# Designing a minibinder for a DUF4363 family protein

The target is a DUF4363 family protein from Bacillaceae: MYKKGSFMVLLLFILVGCSNFTGKDALLKEVAEAEHLVNDENWEEVSGKITTLNDLFYEHLWKIQLIGDEGEYERLHESISRLFISIEEKDKAEAKLELATIKALIQDIYSL

The starting binder is: SSLLERRLDTIVSALEELHSETKYHDMPFAEVDYLLNSAERNVNRLGREAAATGNEEYARKVARARYLIAETRRIKEAKKAAAQ

Here is the predicted structure of the unmutated complex.
């Protein structure tokens, strides 16, 4: 007879323990806020938001380099760099593309 | 290649940071385990690439990375035992 409680506790431990240790939730929060500001074409406020996102990325970079494969974190760094350019140019379509790419890469890196 | 060397240097540097944080600060043990297990998968992949080159410098960097993983794990286990 299986104890469903033990299985649920194991699953919960896996899901909770990884995302809170390494900055995943903080990074995704900043991406979501930047997405809203880009959608509203609020270029002044989004500039500050992508600076915050970049600072968080570098704060967690050494952990990200341990968690993700090199292709993932190298592409994440490149996409953040391109995001700065797209915001500087006020290119809404490119900014939205880079933010979607950044979100997907964060999710891939932390998917374990 | 210079790309492989950069990737080896990057993971060695990140492992040196994890080793320092584990030794001198109170990282949650589950976080240390998660980072070590993830790093070991990456080092194994990079190690196969390094071996294919025959480059002794790359092999030395892989050995350094494996040493840091083992030493960090030892330190974490010692701290865990002391906390019980």
């Amino acid at each position: 007879m299986y104890k469903k409680g033990s299985f649920m506790v194991l699953l919960l431990f896996i899901l909770v323990g990884c995302s809170n240790f390494t900055g995943k939730d903080a990074l995704l929060k900043e991406v979501a806020e930047a997405e809203h500001l880009v959608n509203d074409e609020n270029w002044e406020e989004v500039s500050g938001k992508i600076t915050t996102l970049n600072d968080l990325f570098y704060e967690h970079l050494w952990k990200i380099q341990l968690i993700g494969d090199e292709g993932e974190y190298e592409r994440l760094h490149e996409s953040i760099s391109r995001l700065f350019i797209s915001i500087e140019e006020k290119d809404k379509a490119e900014a939205k593309l880079e933010l979607a790419t950044i979100k997907a890469l964060i999710q891939d890196i932390y998917s374990l | 290649s210079s790309l492989l060397e950069r990737r080896l240097d990057t993971i060695v540097s990140a492992l040196e940071e994890l080793h320092s944080e584990t030794k001198y600060h109170d990282m949650p043990f589950a976080e240390v385990d998660y980072l070590l297990n993830s790093a070991e998968r990456n080092v194994n992949r990079l190690g196969r690439e390094a071996a294919a080159t025959g480059n002794e410098e790359y092999a030395r960097k892989v050995a350094r990375a494996r040493y840091l993983i083992a030493e960090t794990r030892r330190i974490k286990e010692a701290k865990k035992a002391a906390a019980q």

All structures and binding effects here come from computation, not experiment.

1. Would T10L improve the starting binder, our first incumbent? Prediction: Probably not; it looks far worse. T10, in the binder's first helix, rests against target Q65 and Y73, while leucine keeps only Q65. The site may suit threonine's compact shape or its hydroxyl.

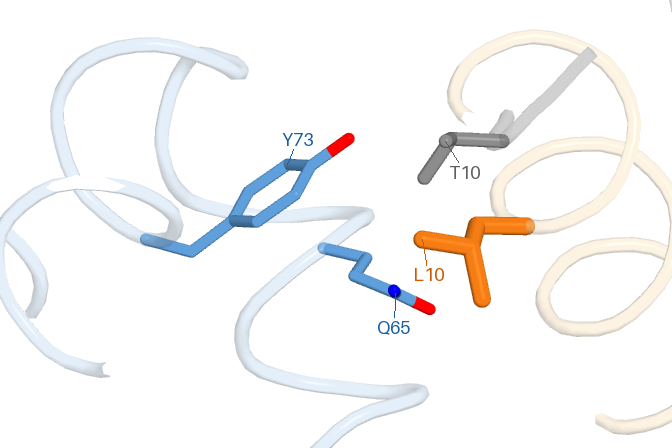
T10L beside target Q65 and Y73, with the old side chain gray, the new one orange and target residues blue. Here and below, any dashes link polar atoms that lie close in one sampled model; the description keeps to bonds found in a majority of the models.

2. Where does R7H with A30G stand relative to the incumbent? Prediction: Ahead of it, so both replacements carry forward. Binder R7 forms salt bridges with target E70 and E74; histidine still lies against E70 and hydrogen-bonds to E74. In the second helix, glycine gives up most of A30's contact with target F21. Neither replacement can be credited alone.

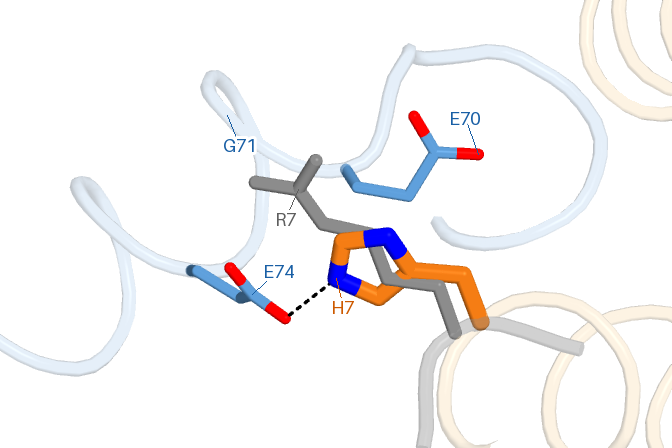
R7H with target E70, G71 and E74.

3. Does R6M with E31R give the target a stronger partner? Prediction: No, a much weaker one, with no reliable bound arrangement. Binder R6 only grazes target E74, whereas E31 touches target F21 and forms a salt bridge with K63. Putting arginine beside that lysine is the likelier problem, though methionine may contribute.

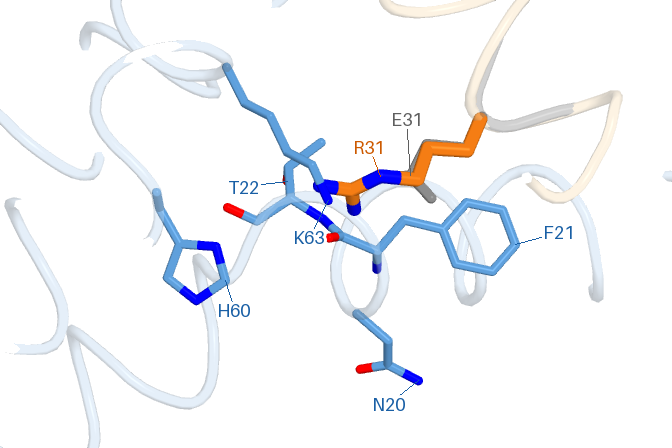
E31R overlaid on the incumbent's pose, near target F21, H60 and K63.

4. Briefly, what does M27Q do to binding? Prediction: Little or nothing, so methionine stays. In the binder's loop, M27 leans on target W62; glutamine finds no lasting partner. Binder Y34 gains a hydrogen bond to target Y110's backbone, while binder P28 leaves target F21 and E31 loses its salt bridge. These shifts may cancel.

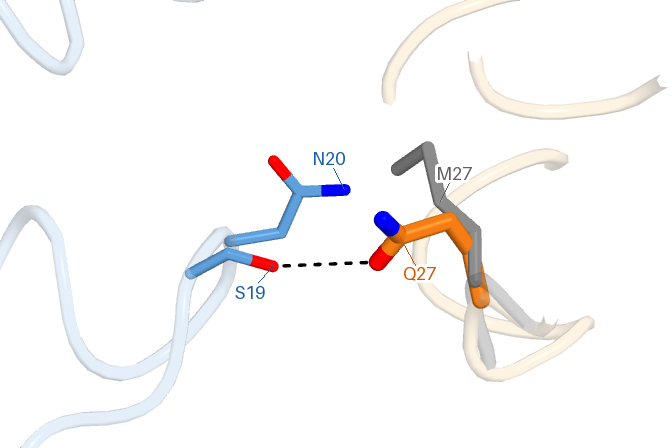
M27Q near target S19 and N20, with the incumbent overlaid on the new pose.

5. With E31W and N42M, does the binder become less sticky? Prediction: Yes, far less, and its placement becomes uncertain. Tryptophan removes the charge facing target K63. Methionine lacks the amide with which binder N42 hydrogen-bonds to the backbone of target L66 and G68. Either loss could matter.

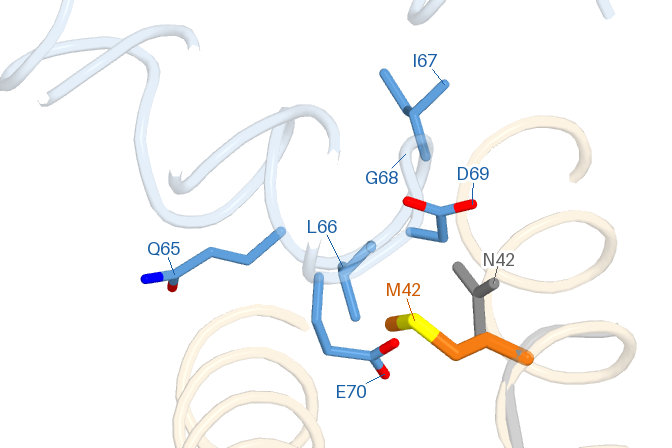
N42M overlaid on the incumbent's pose, near target L66, I67 and G68.

6. Would L18F with L35F bind more weakly or more strongly? Prediction: Much more weakly, most likely, and no convincing complex emerges. Binder L18 sits against target W62 and L66, and binder L35 against W62, K63 and I67. Phenylalanine is also hydrophobic, but the rings together probably crowd this patch.

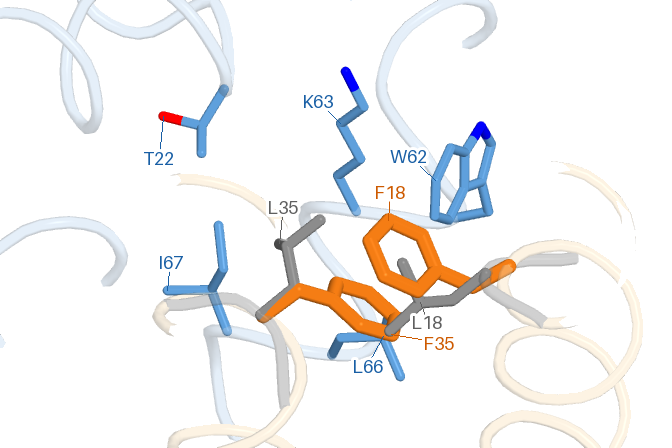
L18F and L35F overlaid on the incumbent's pose, near target W62, K63, L66 and I67.

7. Would E21R make the binder better? Prediction: Probably not; it looks unchanged, and E21 stays. Both side chains lie against target W62, although binder P28 loses touch with target F21. Tolerance of opposite charges suggests that this contact relies on the side chain's carbon stem.

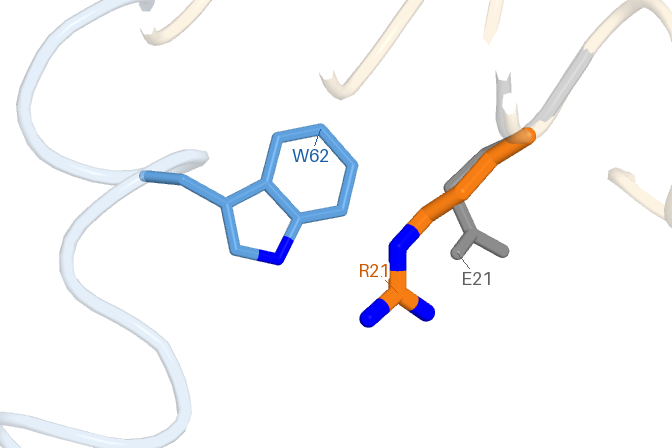
E21R beside target W62, with the incumbent overlaid on the new pose.

8. Where does the S13T design stand on binding? Prediction: Level with the incumbent, which remains. Neither serine nor threonine consistently reaches the target from here. Elsewhere, binder M27 picks up target F21 and binder L35 picks up target L66, while E31's salt bridge disappears at no net cost.

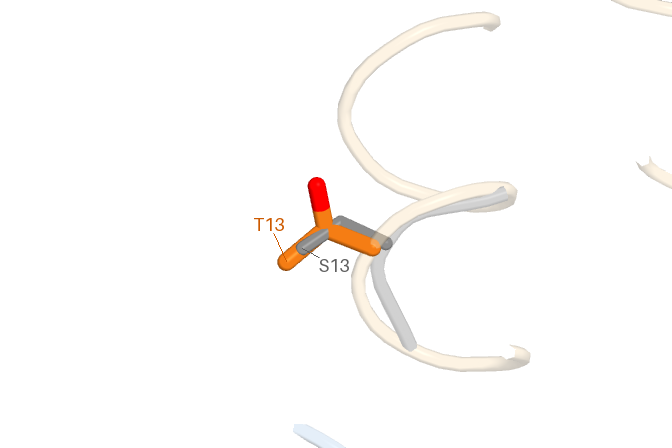
S13T, with no target residue near enough to draw.

9. Does E17I give the target a stronger partner? Prediction: No, an equivalent one, so E17 is retained. Glutamate and isoleucine both rest on target W62, and extra hydrophobicity here seems to add nothing.

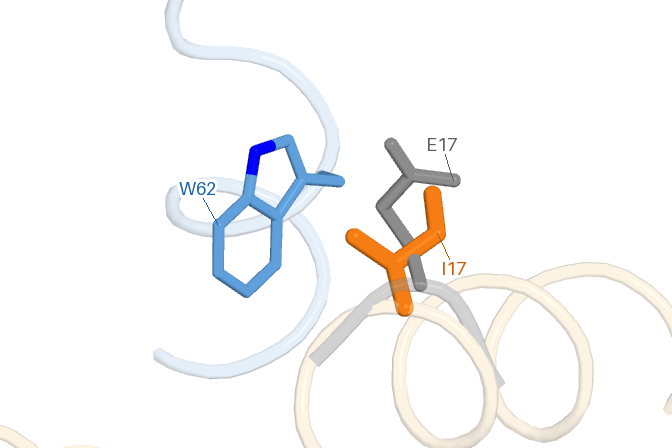
E17I beside target W62.

10. In short, how does E31R with S38T affect binding? Prediction: It impairs it severely, leaving no dependable pose. Arginine again brings positive charge toward target K63, and threonine adds a methyl where binder S38 meets target I67. E31R is the common suspect in this design and design 3, but neither isolates it.

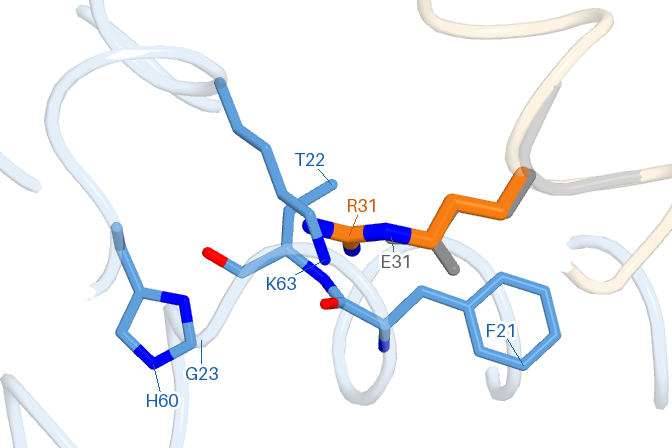
E31R overlaid on the incumbent's pose, near target F21, T22 and K63.

11. With L35I, does the binder become less sticky? Prediction: No, it becomes stickier, and this design is the new incumbent. Isoleucine keeps leucine's contacts with target K63 and I67, leaves W62, and reaches F21 and L66. Binder M27 also shifts from target W62 to F21, and E31's salt bridge is lost. The two side chains are the same size, so branching nearer the backbone probably fits this surface better.

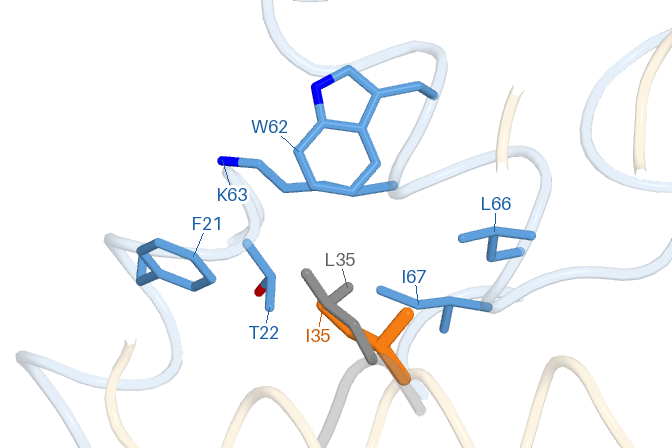
L35I among target F21, W62, K63, L66 and I67.

12. Would E21L with L46F bind more weakly than the incumbent, or more strongly? Prediction: Far more weakly, most likely, with no trustworthy placement. Binder E21 lies on target W62, and binder L46 merely brushes target E70. Since position 21 tolerates arginine, these contacts do not readily explain the drop.

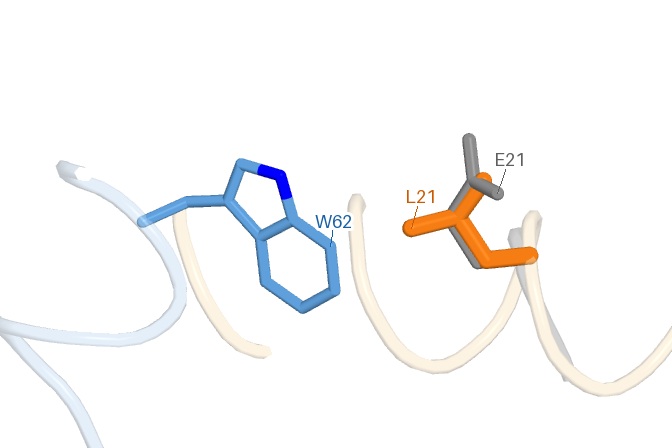
E21L overlaid on the incumbent's pose, beside target W62.

13. Would Y34F make the binder better? Prediction: Probably not; it looks about the same, so tyrosine stays. The ring holds on to target I67 and exchanges T22 for Y110 and L112. The hydroxyl appears dispensable.

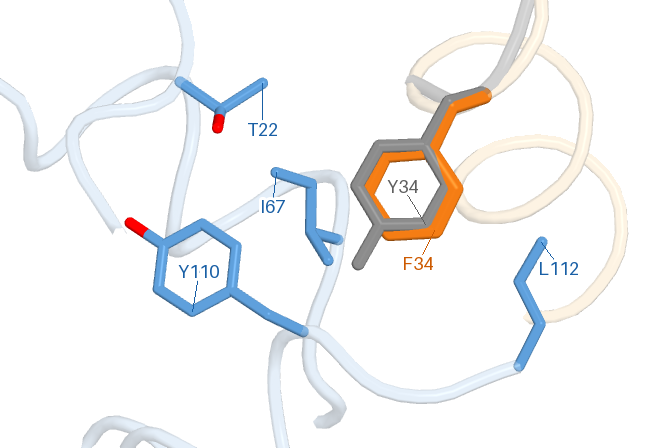
Y34F near target T22, I67, Y110 and L112, with the incumbent overlaid on the new pose.

14. Where does R45E stand relative to the incumbent? Prediction: Far behind it. Binder R45 forms a salt bridge with target E70, whereas glutamate makes no stable contact. Hydrogen bonds from binder H7, A39 and N42 to target E74, L66 and G68, respectively, also vanish. Repulsion from the acidic target D69 and E70 plausibly loosens this whole region.

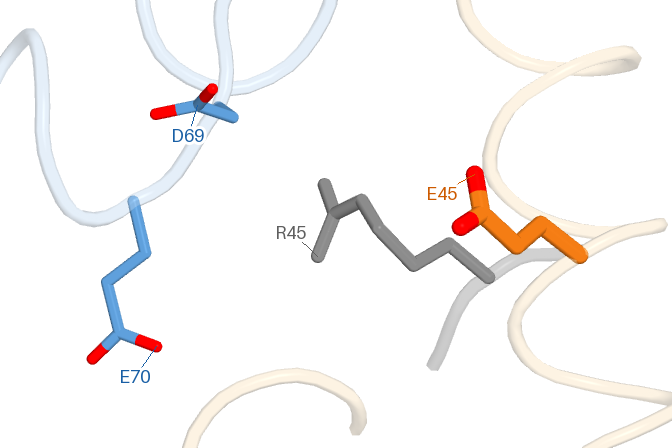
R45E with target D69 and E70.

15. Does E31H with L46K give the target a stronger partner? Prediction: No, a much weaker one. Histidine keeps E31's contacts with target C18 and F21 and adds a hydrogen bond to C18's backbone. Lysine turns a glancing contact with target E70 into a salt bridge, while binder P28 leaves target F21. The contacts hardly explain the outcome; losing E31's charge is one possible cause.

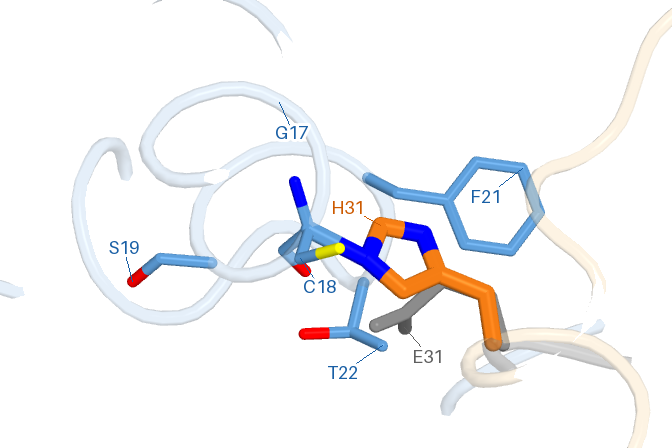
E31H beside target C18, S19 and F21.

16. Briefly, what does A14V do to binding? Prediction: It impairs it greatly, and the binder has no well-defined position. In the first helix, A14 tucks against target W62 and L66. There is probably too little room for valine's extra methyl groups.

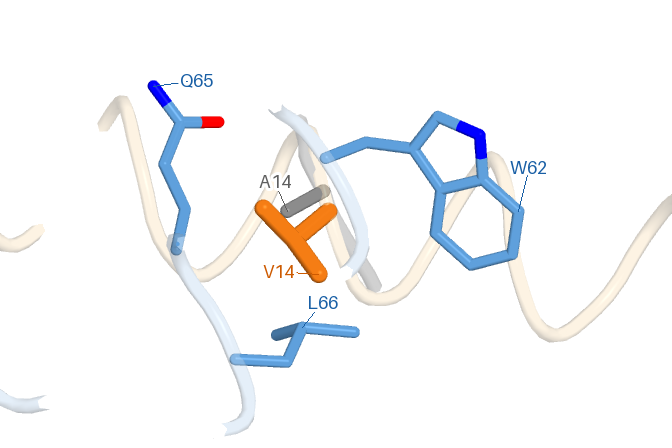
A14V overlaid on the incumbent's pose, near target W62, Q65 and L66.

17. With I35V and A39V, does the binder become less sticky? Prediction: Yes, much less. Shortening binder I35 preserves contact with target L66 and I67 but forfeits F21 and K63. Binder V39, like alanine, touches target L66 and shares a backbone hydrogen bond with it. The lost contacts point toward I35V, though added bulk at 39 cannot be excluded.

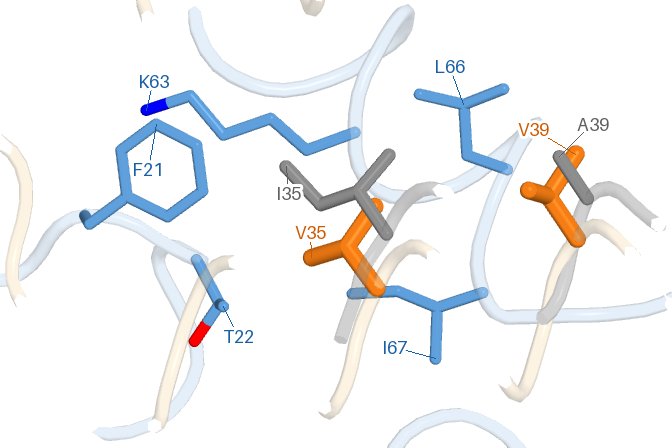
I35V and A39V with target F21, K63, L66 and I67.

18. Would the M27F design bind more weakly or more strongly? Prediction: Probably neither; it is roughly equal, and M27 remains. Both side chains meet target F21 from the binder's loop, so pairing aromatic rings offers no evident advantage.

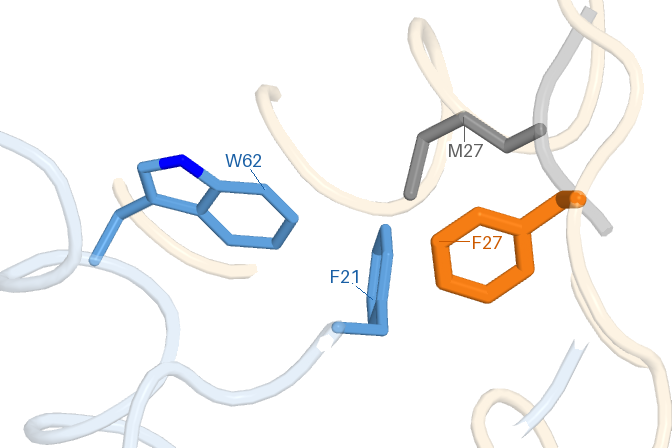
M27F with target F21 and W62.

19. Would E31Q make the binder better? Prediction: Probably not; it looks far worse, with no credible bound structure. Binder E31 lies against target C18 and F21. Glutamine is nearly the same shape but neutral, which suggests that the negative charge matters. The incumbent already lacks the salt bridge to target K63, so the reason may be longer-range attraction or an effect within the binder.

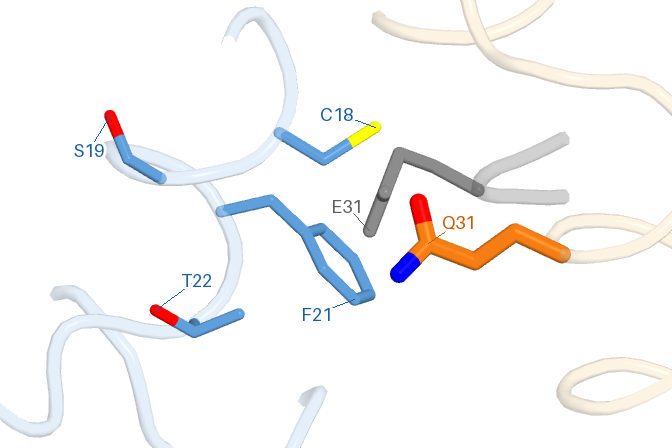
E31Q with target C18, S19, F21 and T22.

The best design overall carries R7H, A30G and L35I, and is predicted to bind better than the start, through a confidently modelled interface: SSLLERHLDTIVSALEELHSETKYHDMPFGEVDYILNSAERNVNRLGREAAATGNEEYARKVARARYLIAETRRIKEAKKAAAQ

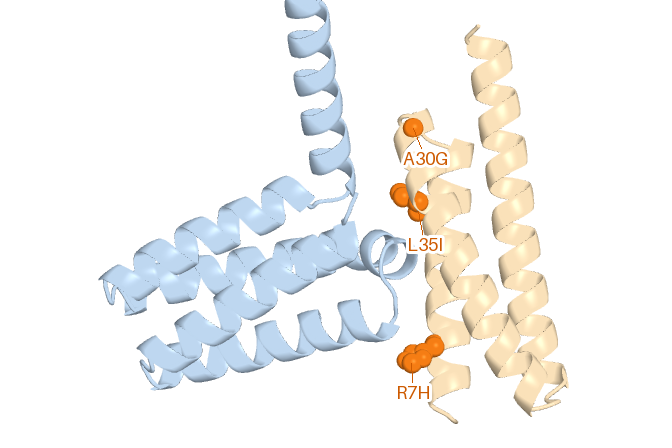
The final complex, with the target pale blue, the binder pale orange and side chains that differ from the start as orange spheres.

What does this target want from a binder? The predictions favor a closely fitted hydrophobic face over target F21, W62, L66 and I67. On the binder, that means a small alanine at 14 and isoleucine at 35, supported in the modelled complex by I11, L15, L18, S38, A39 and an aromatic ring at 34.

Around that face, they favor binder threonine at 10 beside target Q65, glutamate at 31 beside target C18 and F21, and arginine at 45 opposite target E70. Binder N42 hydrogen-bonds to the target's backbone, and H7, favored together with G30, to target E74. Binder positions 13, 17, 21 and 27 accept the single replacements tried, without gain.

The predictions argue against T10L, A14V, removing the charge at 31 and placing an acid at 45. The pairs L18F with L35F, I35V with A39V, and E21L with L46F are also best avoided.